# Reading nanobody mutations against an Eikenella DUF2188 protein

The target is a DUF2188 domain-containing protein from Eikenella.

Target sequence: MKTIYLAQAFAFEVKKGKATKKLLNEQPIQYASADQAISRARRMAETKAGAIAIAQQYDEATGEAGDYEVLWQGGTLPQGLVED

Starting nanobody, numbered sequentially rather than by an antibody scheme: EVQLVESGGGVVQPGGSLRLSCAASGFAVSRAVMYWYRQAAGIERELIASISTKGKTDYVDSVKGRFTISRDNSENTMYLQMNSLRAEDTGLYYCAALLIIAVDGIMGLRYYWGQGTLVTVSS

In silico complex, binder last:
């Protein structure tokens, strides 16, 4: 198992020039460290609807995802993504 | 290949019940946040229910007490039990999943959507 670090932003969908209430995720970005992922997610959250940084366990040989941990969150996130 | 296939929609009278199913392939439903959305004609798709990876459920006020989201990990299927149906529940019902998955070698948080199943509540 290997840990990878992700940051992803979320933006409101725009239809016919108007924002809707639907969140869309933007392309994921992987980072070498938790600190880099957190720093990037904080910056994304300054201009996007929301952002999250995640530490994901992953089996490099099989490509199967293991458990994950939320490192940082800000703004508006999809319901159910982060819970206590 | 990730796929979500809804079924169980149909025509029902007010006060009736339906159970919708969302069969998943390409991922385990226990590893995703799973959602039900509905879309009435002429309005935007709205989230009505969610179930987290740990099984925590949440609902919009208009369906609380009438609808129940659940999943069966052994059948890799999510359900929506809809009771006490009303005319305003008419619409196209979609399941969706949000999960961390690799696509073309890039791991990330990704949404997947089903095609929808139609529920009509009419007298």

All structures and binding effects described here are computed predictions, not measurements.

## Design 1: K56I

K56I is predicted to be tolerated, performing about as well as the starting nanobody. In the binder's CDR2, K56 only grazes target E83, whereas isoleucine rests against it, and binder M107 gains contact with target A65. This extra packing brings no clear benefit, so the starting sequence remains the template, the best design so far on which each mutation is made.

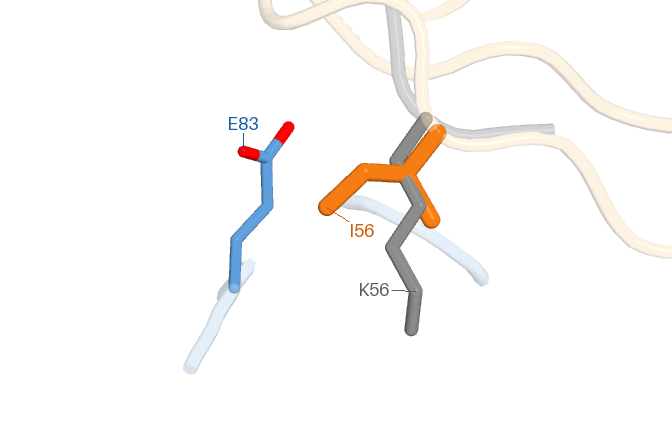
K56I beside target E83, with the old side chain in gray, the new one in orange and the target in blue. These views use one predicted model apiece and draw its polar contacts as dashes; the discussion ignores those that don't recur across predictions.

## Design 2: G108L

G108L is predicted to weaken binding severely and is set aside. The CDR3 glycine lies at the edge of contact with target L6, Q8 and P28, and with leucine the nanobody cannot be placed reliably on the target. Sparse contacts around a glycine need not mean there is space to fill.

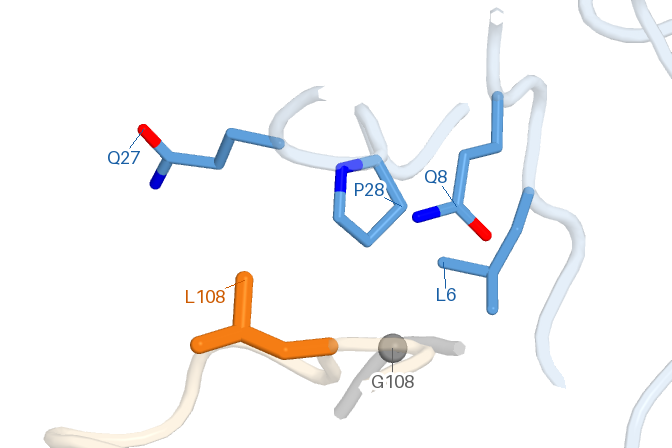
G108L with target L6, Q8, Q27 and P28.

## Design 3: R31K

With R31K, the modelled interaction is essentially unchanged. In CDR1, R31 lies against target A65 and hydrogen-bonds to its backbone, while the shorter lysine only brushes target A65 and G66. That hydrogen bond therefore seems dispensable, although the template keeps R31.

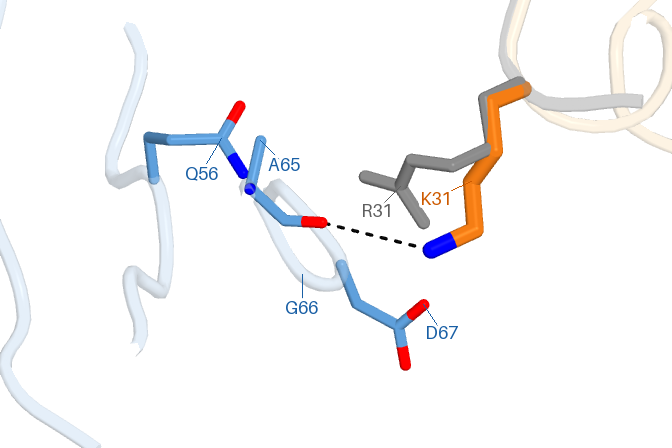
R31K with target Q56, A65, G66 and D67.

## Design 4: G108A

G108A is predicted to be damaging, though less so than G108L. Adding just a methyl group near target L6, Q8 and P28 leaves the binding arrangement uncertain. CDR3 may need the close approach or unusual backbone angles that glycine allows, and G108 stays.

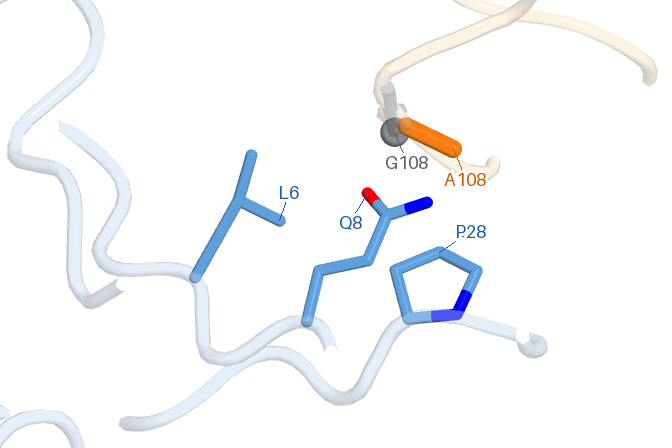
G108A with target L6, Q8 and P28.

## Design 5: Y111L

The modelled interaction gets weaker with Y111L, which is not kept. The CDR3 tyrosine rests on target P78. Leucine preserves that contact, reaches target L23 and hydrogen-bonds through its backbone to target N25. Binder E44, R45 and R110 also gain contacts with target K21, K22 and P28, respectively.

However, binder R31 and D58 lose their hydrogen bonds to target A65 and Q79, and binder V33 separates from target G80. The nanobody may have shifted into a less favorable fit, a reason to look beyond the mutated residue.

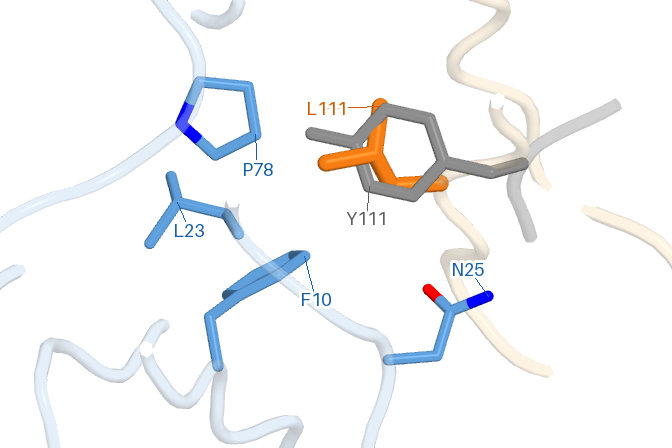
Y111L with target F10, L23, N25 and P78.

## Design 6: Y35S

Y35S is predicted to be highly damaging. The CDR1 tyrosine lies against target Q79 and hydrogen-bonds to its backbone, and with serine no dependable complex emerges. Serine also carries a hydroxyl, but probably lacks the reach and packing surface supplied by the ring. The template retains Y35.

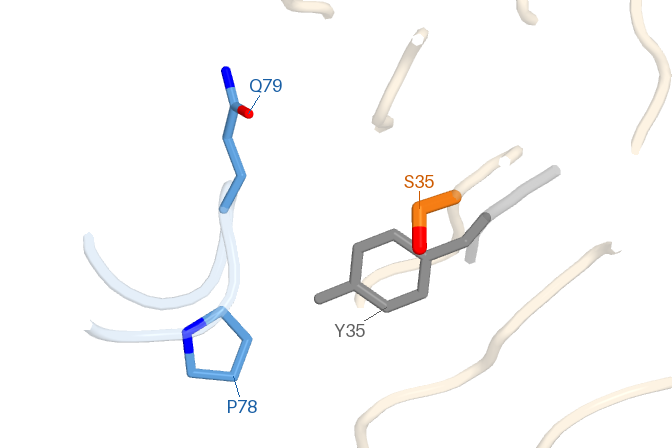
Y35S with target P78 and Q79.

## Design 7: G108H

G108H is predicted to weaken binding greatly and is discarded. Replacing the glycine near target L6, Q8 and P28 again leaves the nanobody's placement unresolved. Small, hydrophobic and polar replacements all fare poorly, the larger ones most of all, which suggests a limit set by space or backbone shape.

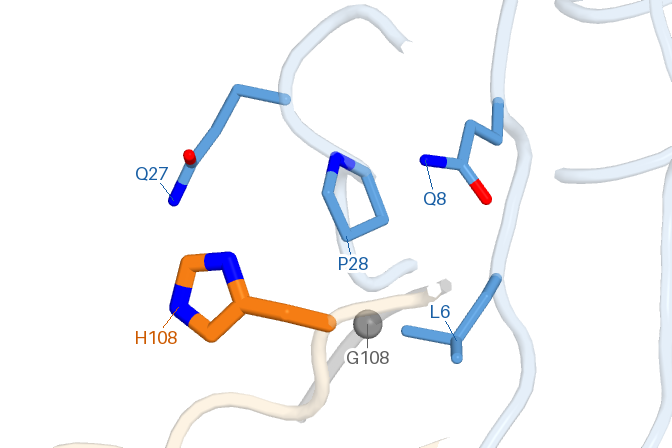
G108H with target L6, Q8, Q27 and P28.

## Design 8: S52D

S52D makes the modelled interaction weaker, so serine stays. In CDR2, S52 hydrogen-bonds to target E83, whereas aspartate loses that bond and merely skims target G80. The likely problem is that a hydrogen-bond donor has become a negative charge near an acidic partner.

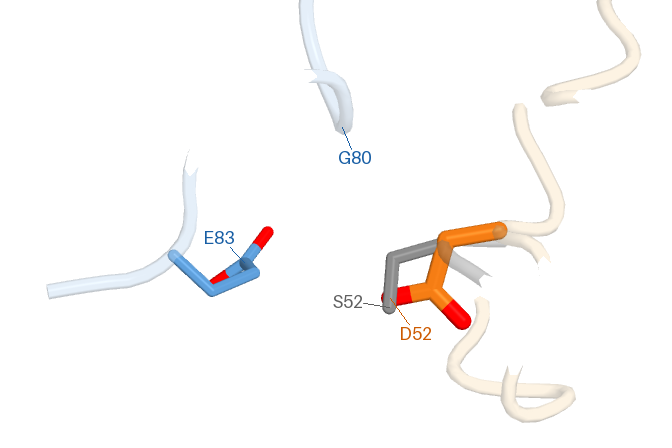
S52D with target G80 and E83.

## Design 9: L109S

L109S is predicted to be severely damaging and is not adopted. This CDR3 leucine nestles against target F10 and L81, while its backbone hydrogen-bonds to target Q8 and N25. The serine variant yields no trustworthy arrangement. Since serine could in principle make the same backbone bonds, the hydrophobic side chain probably holds this segment in place.

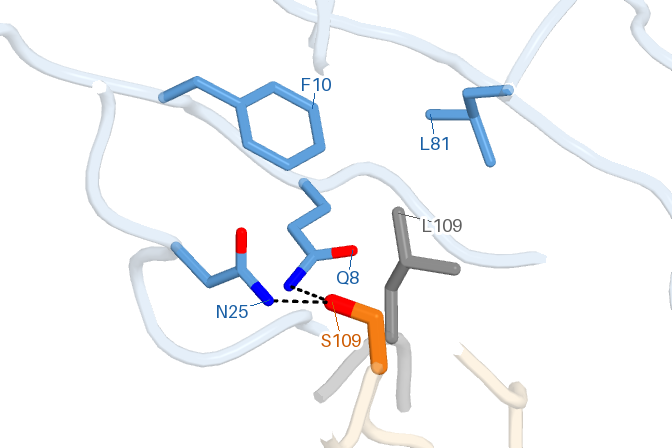
L109S with target Q8, F10, N25 and L81.

## Design 10: R110S

R110S leaves predicted binding about the same. The CDR3 arginine has only glancing contact with target N25 and P28. Serine still brushes N25, and binder I106 now meets P28. Unlike its neighbors G108 and L109, R110 seems to matter little, and the template is unchanged.

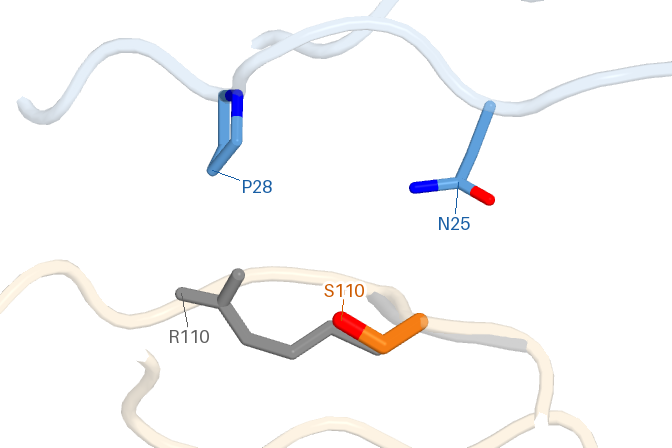
R110S with target N25 and P28.

## Design 11: T53R

T53R is predicted to strengthen binding. In CDR2, threonine scarcely reaches target E83. Arginine lies against target Y68 and hydrogen-bonds to it, while its backbone bonds to E83. Its length and hydrogen-bond donors probably let it engage surface that threonine cannot, and its positive charge may suit this acidic neighborhood. T53R joins the template.

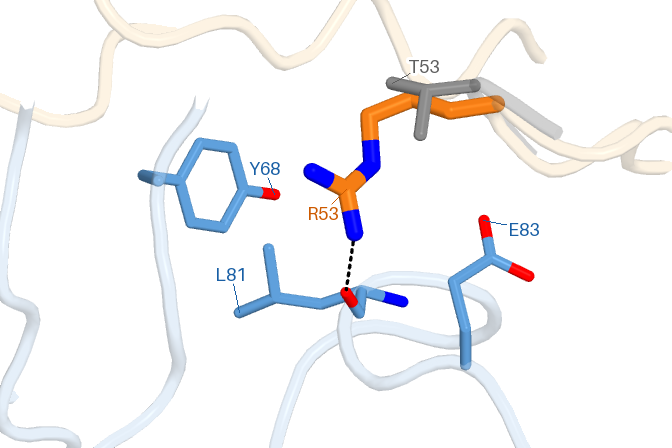
T53R with target Y68, L81 and E83.

## Design 12: D58Y

D58Y is predicted to be tolerated, without improving on the new template. Here the binder's CDR2 residue D58 makes only marginal contact with target Q79. Tyrosine settles against Q79, but binder S50 loses its hydrogen bond to that residue. The changes may offset each other, and D58 is retained.

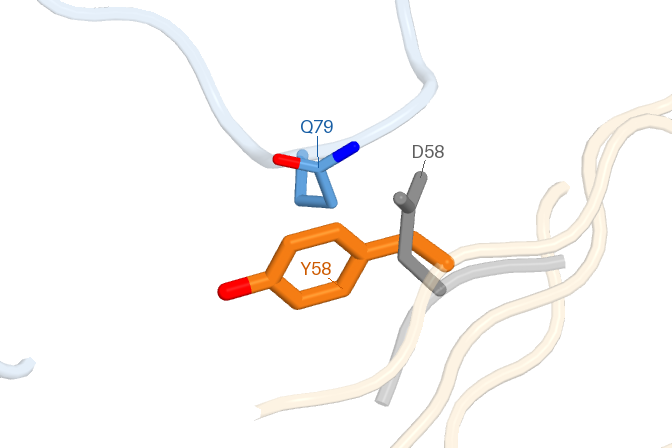
Binder mutation D58Y with target Q79.

## Design 13: S50Y

The modelled interaction holds steady with S50Y. This CDR2 serine touches target Q79 and hydrogen-bonds to it. Tyrosine gives up the bond but covers both Q79 and target G80, while binder Y111 loses contact with target N25. There appears to be room for a ring but no net reward, so S50 stays.

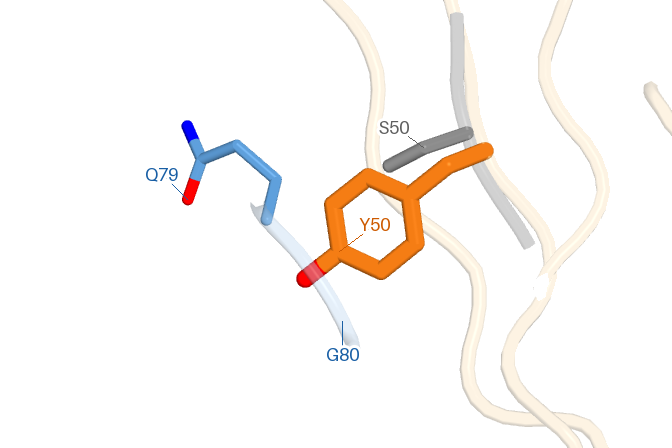
S50Y with target Q79 and G80.

## Design 14: M107L

M107L is predicted to be neutral and is not carried forward. The CDR3 methionine sits against target I4, Y58 and A65. Leucine keeps I4 and Y58 and exchanges A65 for target Q56, so either hydrophobic side chain seems adequate. Binder R31 also loses its bond to the A65 backbone, at no evident cost, consistent with R31K.

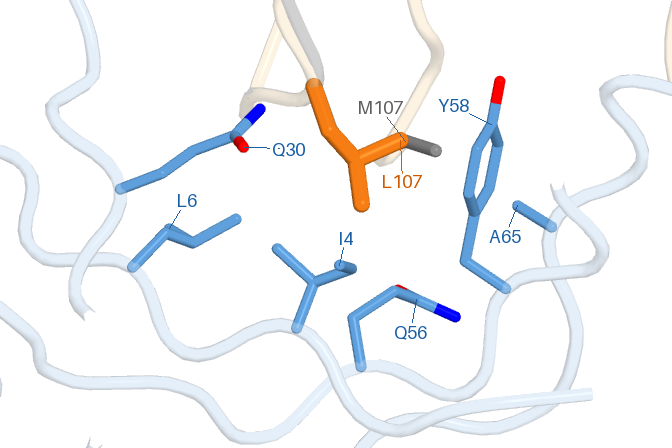
M107L with target I4, L6, Q30, Q56, Y58 and A65.

## Design 15: I100T

I100T is predicted to strengthen binding greatly. In CDR3, isoleucine contacts I54, Q56 and Y68 on the target's strands. Threonine stays against Q56 and Y68 and adds a hydrogen bond to Q56. Elsewhere, binder R31 and M107 gain contacts with target A65 and L6, respectively, while binder L109 loses contact with target I54.

Threonine is branched like isoleucine, but smaller and polar. It plausibly satisfies the glutamine's amide while letting neighboring residues settle. The template is now T53R+I100T.

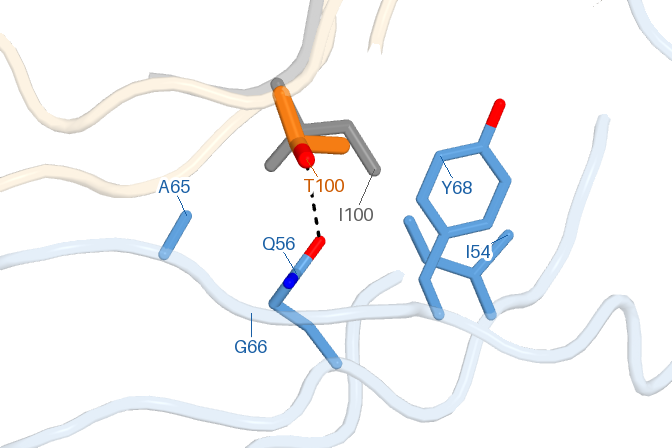
I100T with target I54, Q56, A65, G66 and Y68.

## Design 16: Y111T

Y111T is predicted to be advantageous and enters the template. The CDR3 tyrosine had been leaning on target N25 and P78, and threonine replaces that packing with a hydrogen bond to N25. Binder L109 loses its backbone bond to N25. At target Q79, binder D58 gains a hydrogen bond as binder S50 loses both its bond and its packing.

Given that leucine was unfavorable here on the starting template, a small side chain with its own hydrogen-bonding group may be what helps, although the other rearrangements could contribute.

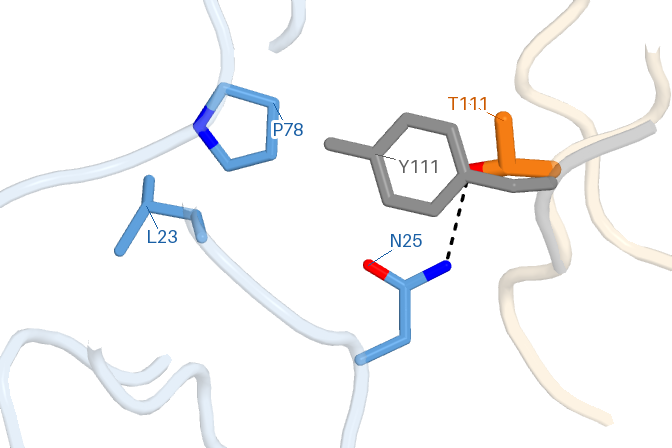
Y111T with target L23, N25 and P78.

## Design 17: T100F

With T100F, the modelled interaction gets much weaker, and the template keeps threonine. Phenylalanine still contacts target Q56 and Y68 and extends to target L6 and I54, but the hydrogen bond to Q56 disappears. Binder L109 gains contact with target F10, while binder M107 loses target L6. The ring may crowd CDR3 and, like isoleucine, cover Q56 without offering it a polar partner.

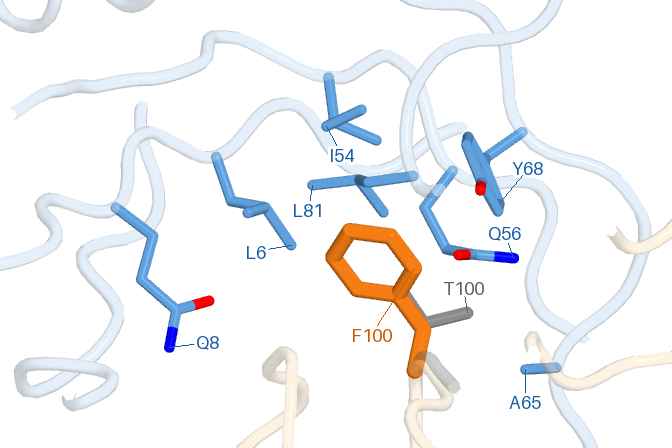
T100F with target L6, Q8, I54, Q56, A65, Y68 and L81.

## The resulting nanobody: T53R+I100T+Y111T

The best design overall is T53R+I100T+Y111T. It has a confidently modelled interface and is predicted to bind much more strongly than the starting nanobody.

Final sequence: EVQLVESGGGVVQPGGSLRLSCAASGFAVSRAVMYWYRQAAGIERELIASISRKGKTDYVDSVKGRFTISRDNSENTMYLQMNSLRAEDTGLYYCAALLTIAVDGIMGLRTYWGQGTLVTVSS

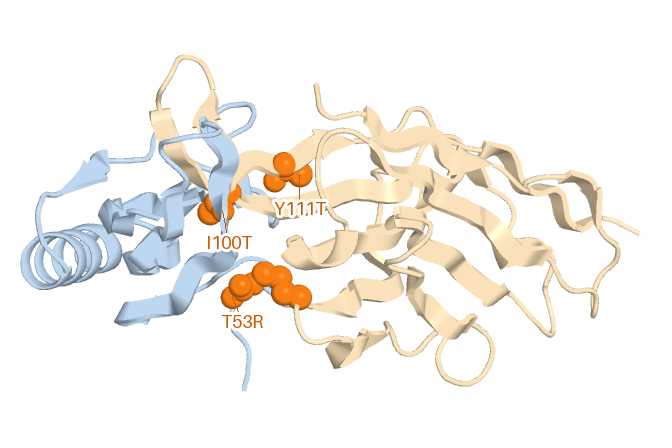
The whole final complex, with the target in pale blue, the binder in pale orange and the side chains changed by T53R+I100T+Y111T as orange spheres.

## What this target wants from a binder

Along the target's strands, the predictions favor a CDR3 that combines hydrophobic anchors with small polar side chains. Binder L109 ends up against target I54 and L81, with a backbone bond to target Q8. Methionine or leucine at binder position 107 covers target I4 and Y58, and glycine is preferred at 108. Threonines at binder positions 100 and 111 supply hydrogen bonds to target Q56 and N25.

Around the target's loop from P78 to D84, the predictions favor keeping binder Y35 against Q79 and a donor such as binder S52 beside E83. Arginine suits binder position 53, where it engages target Y68 and, in the final model, forms a salt bridge with target D67. Binder V33, L47 and L98 also contact the loop, and binder E44 pairs with target K15, but these positions are untested.

Binder positions 31, 50, 56, 58 and 110 each tolerate the replacement tried, though the final model's salt bridge between binder K56 and target D84 is absent from the template used for K56I. The predictions argue against adding a side chain at binder position 108, shrinking Y35 or L109 to serine, or placing an acid at 52. They also disfavor phenylalanine at 100 and leucine at 111, where a matched hydrogen bond appears more valuable than added hydrophobic contact.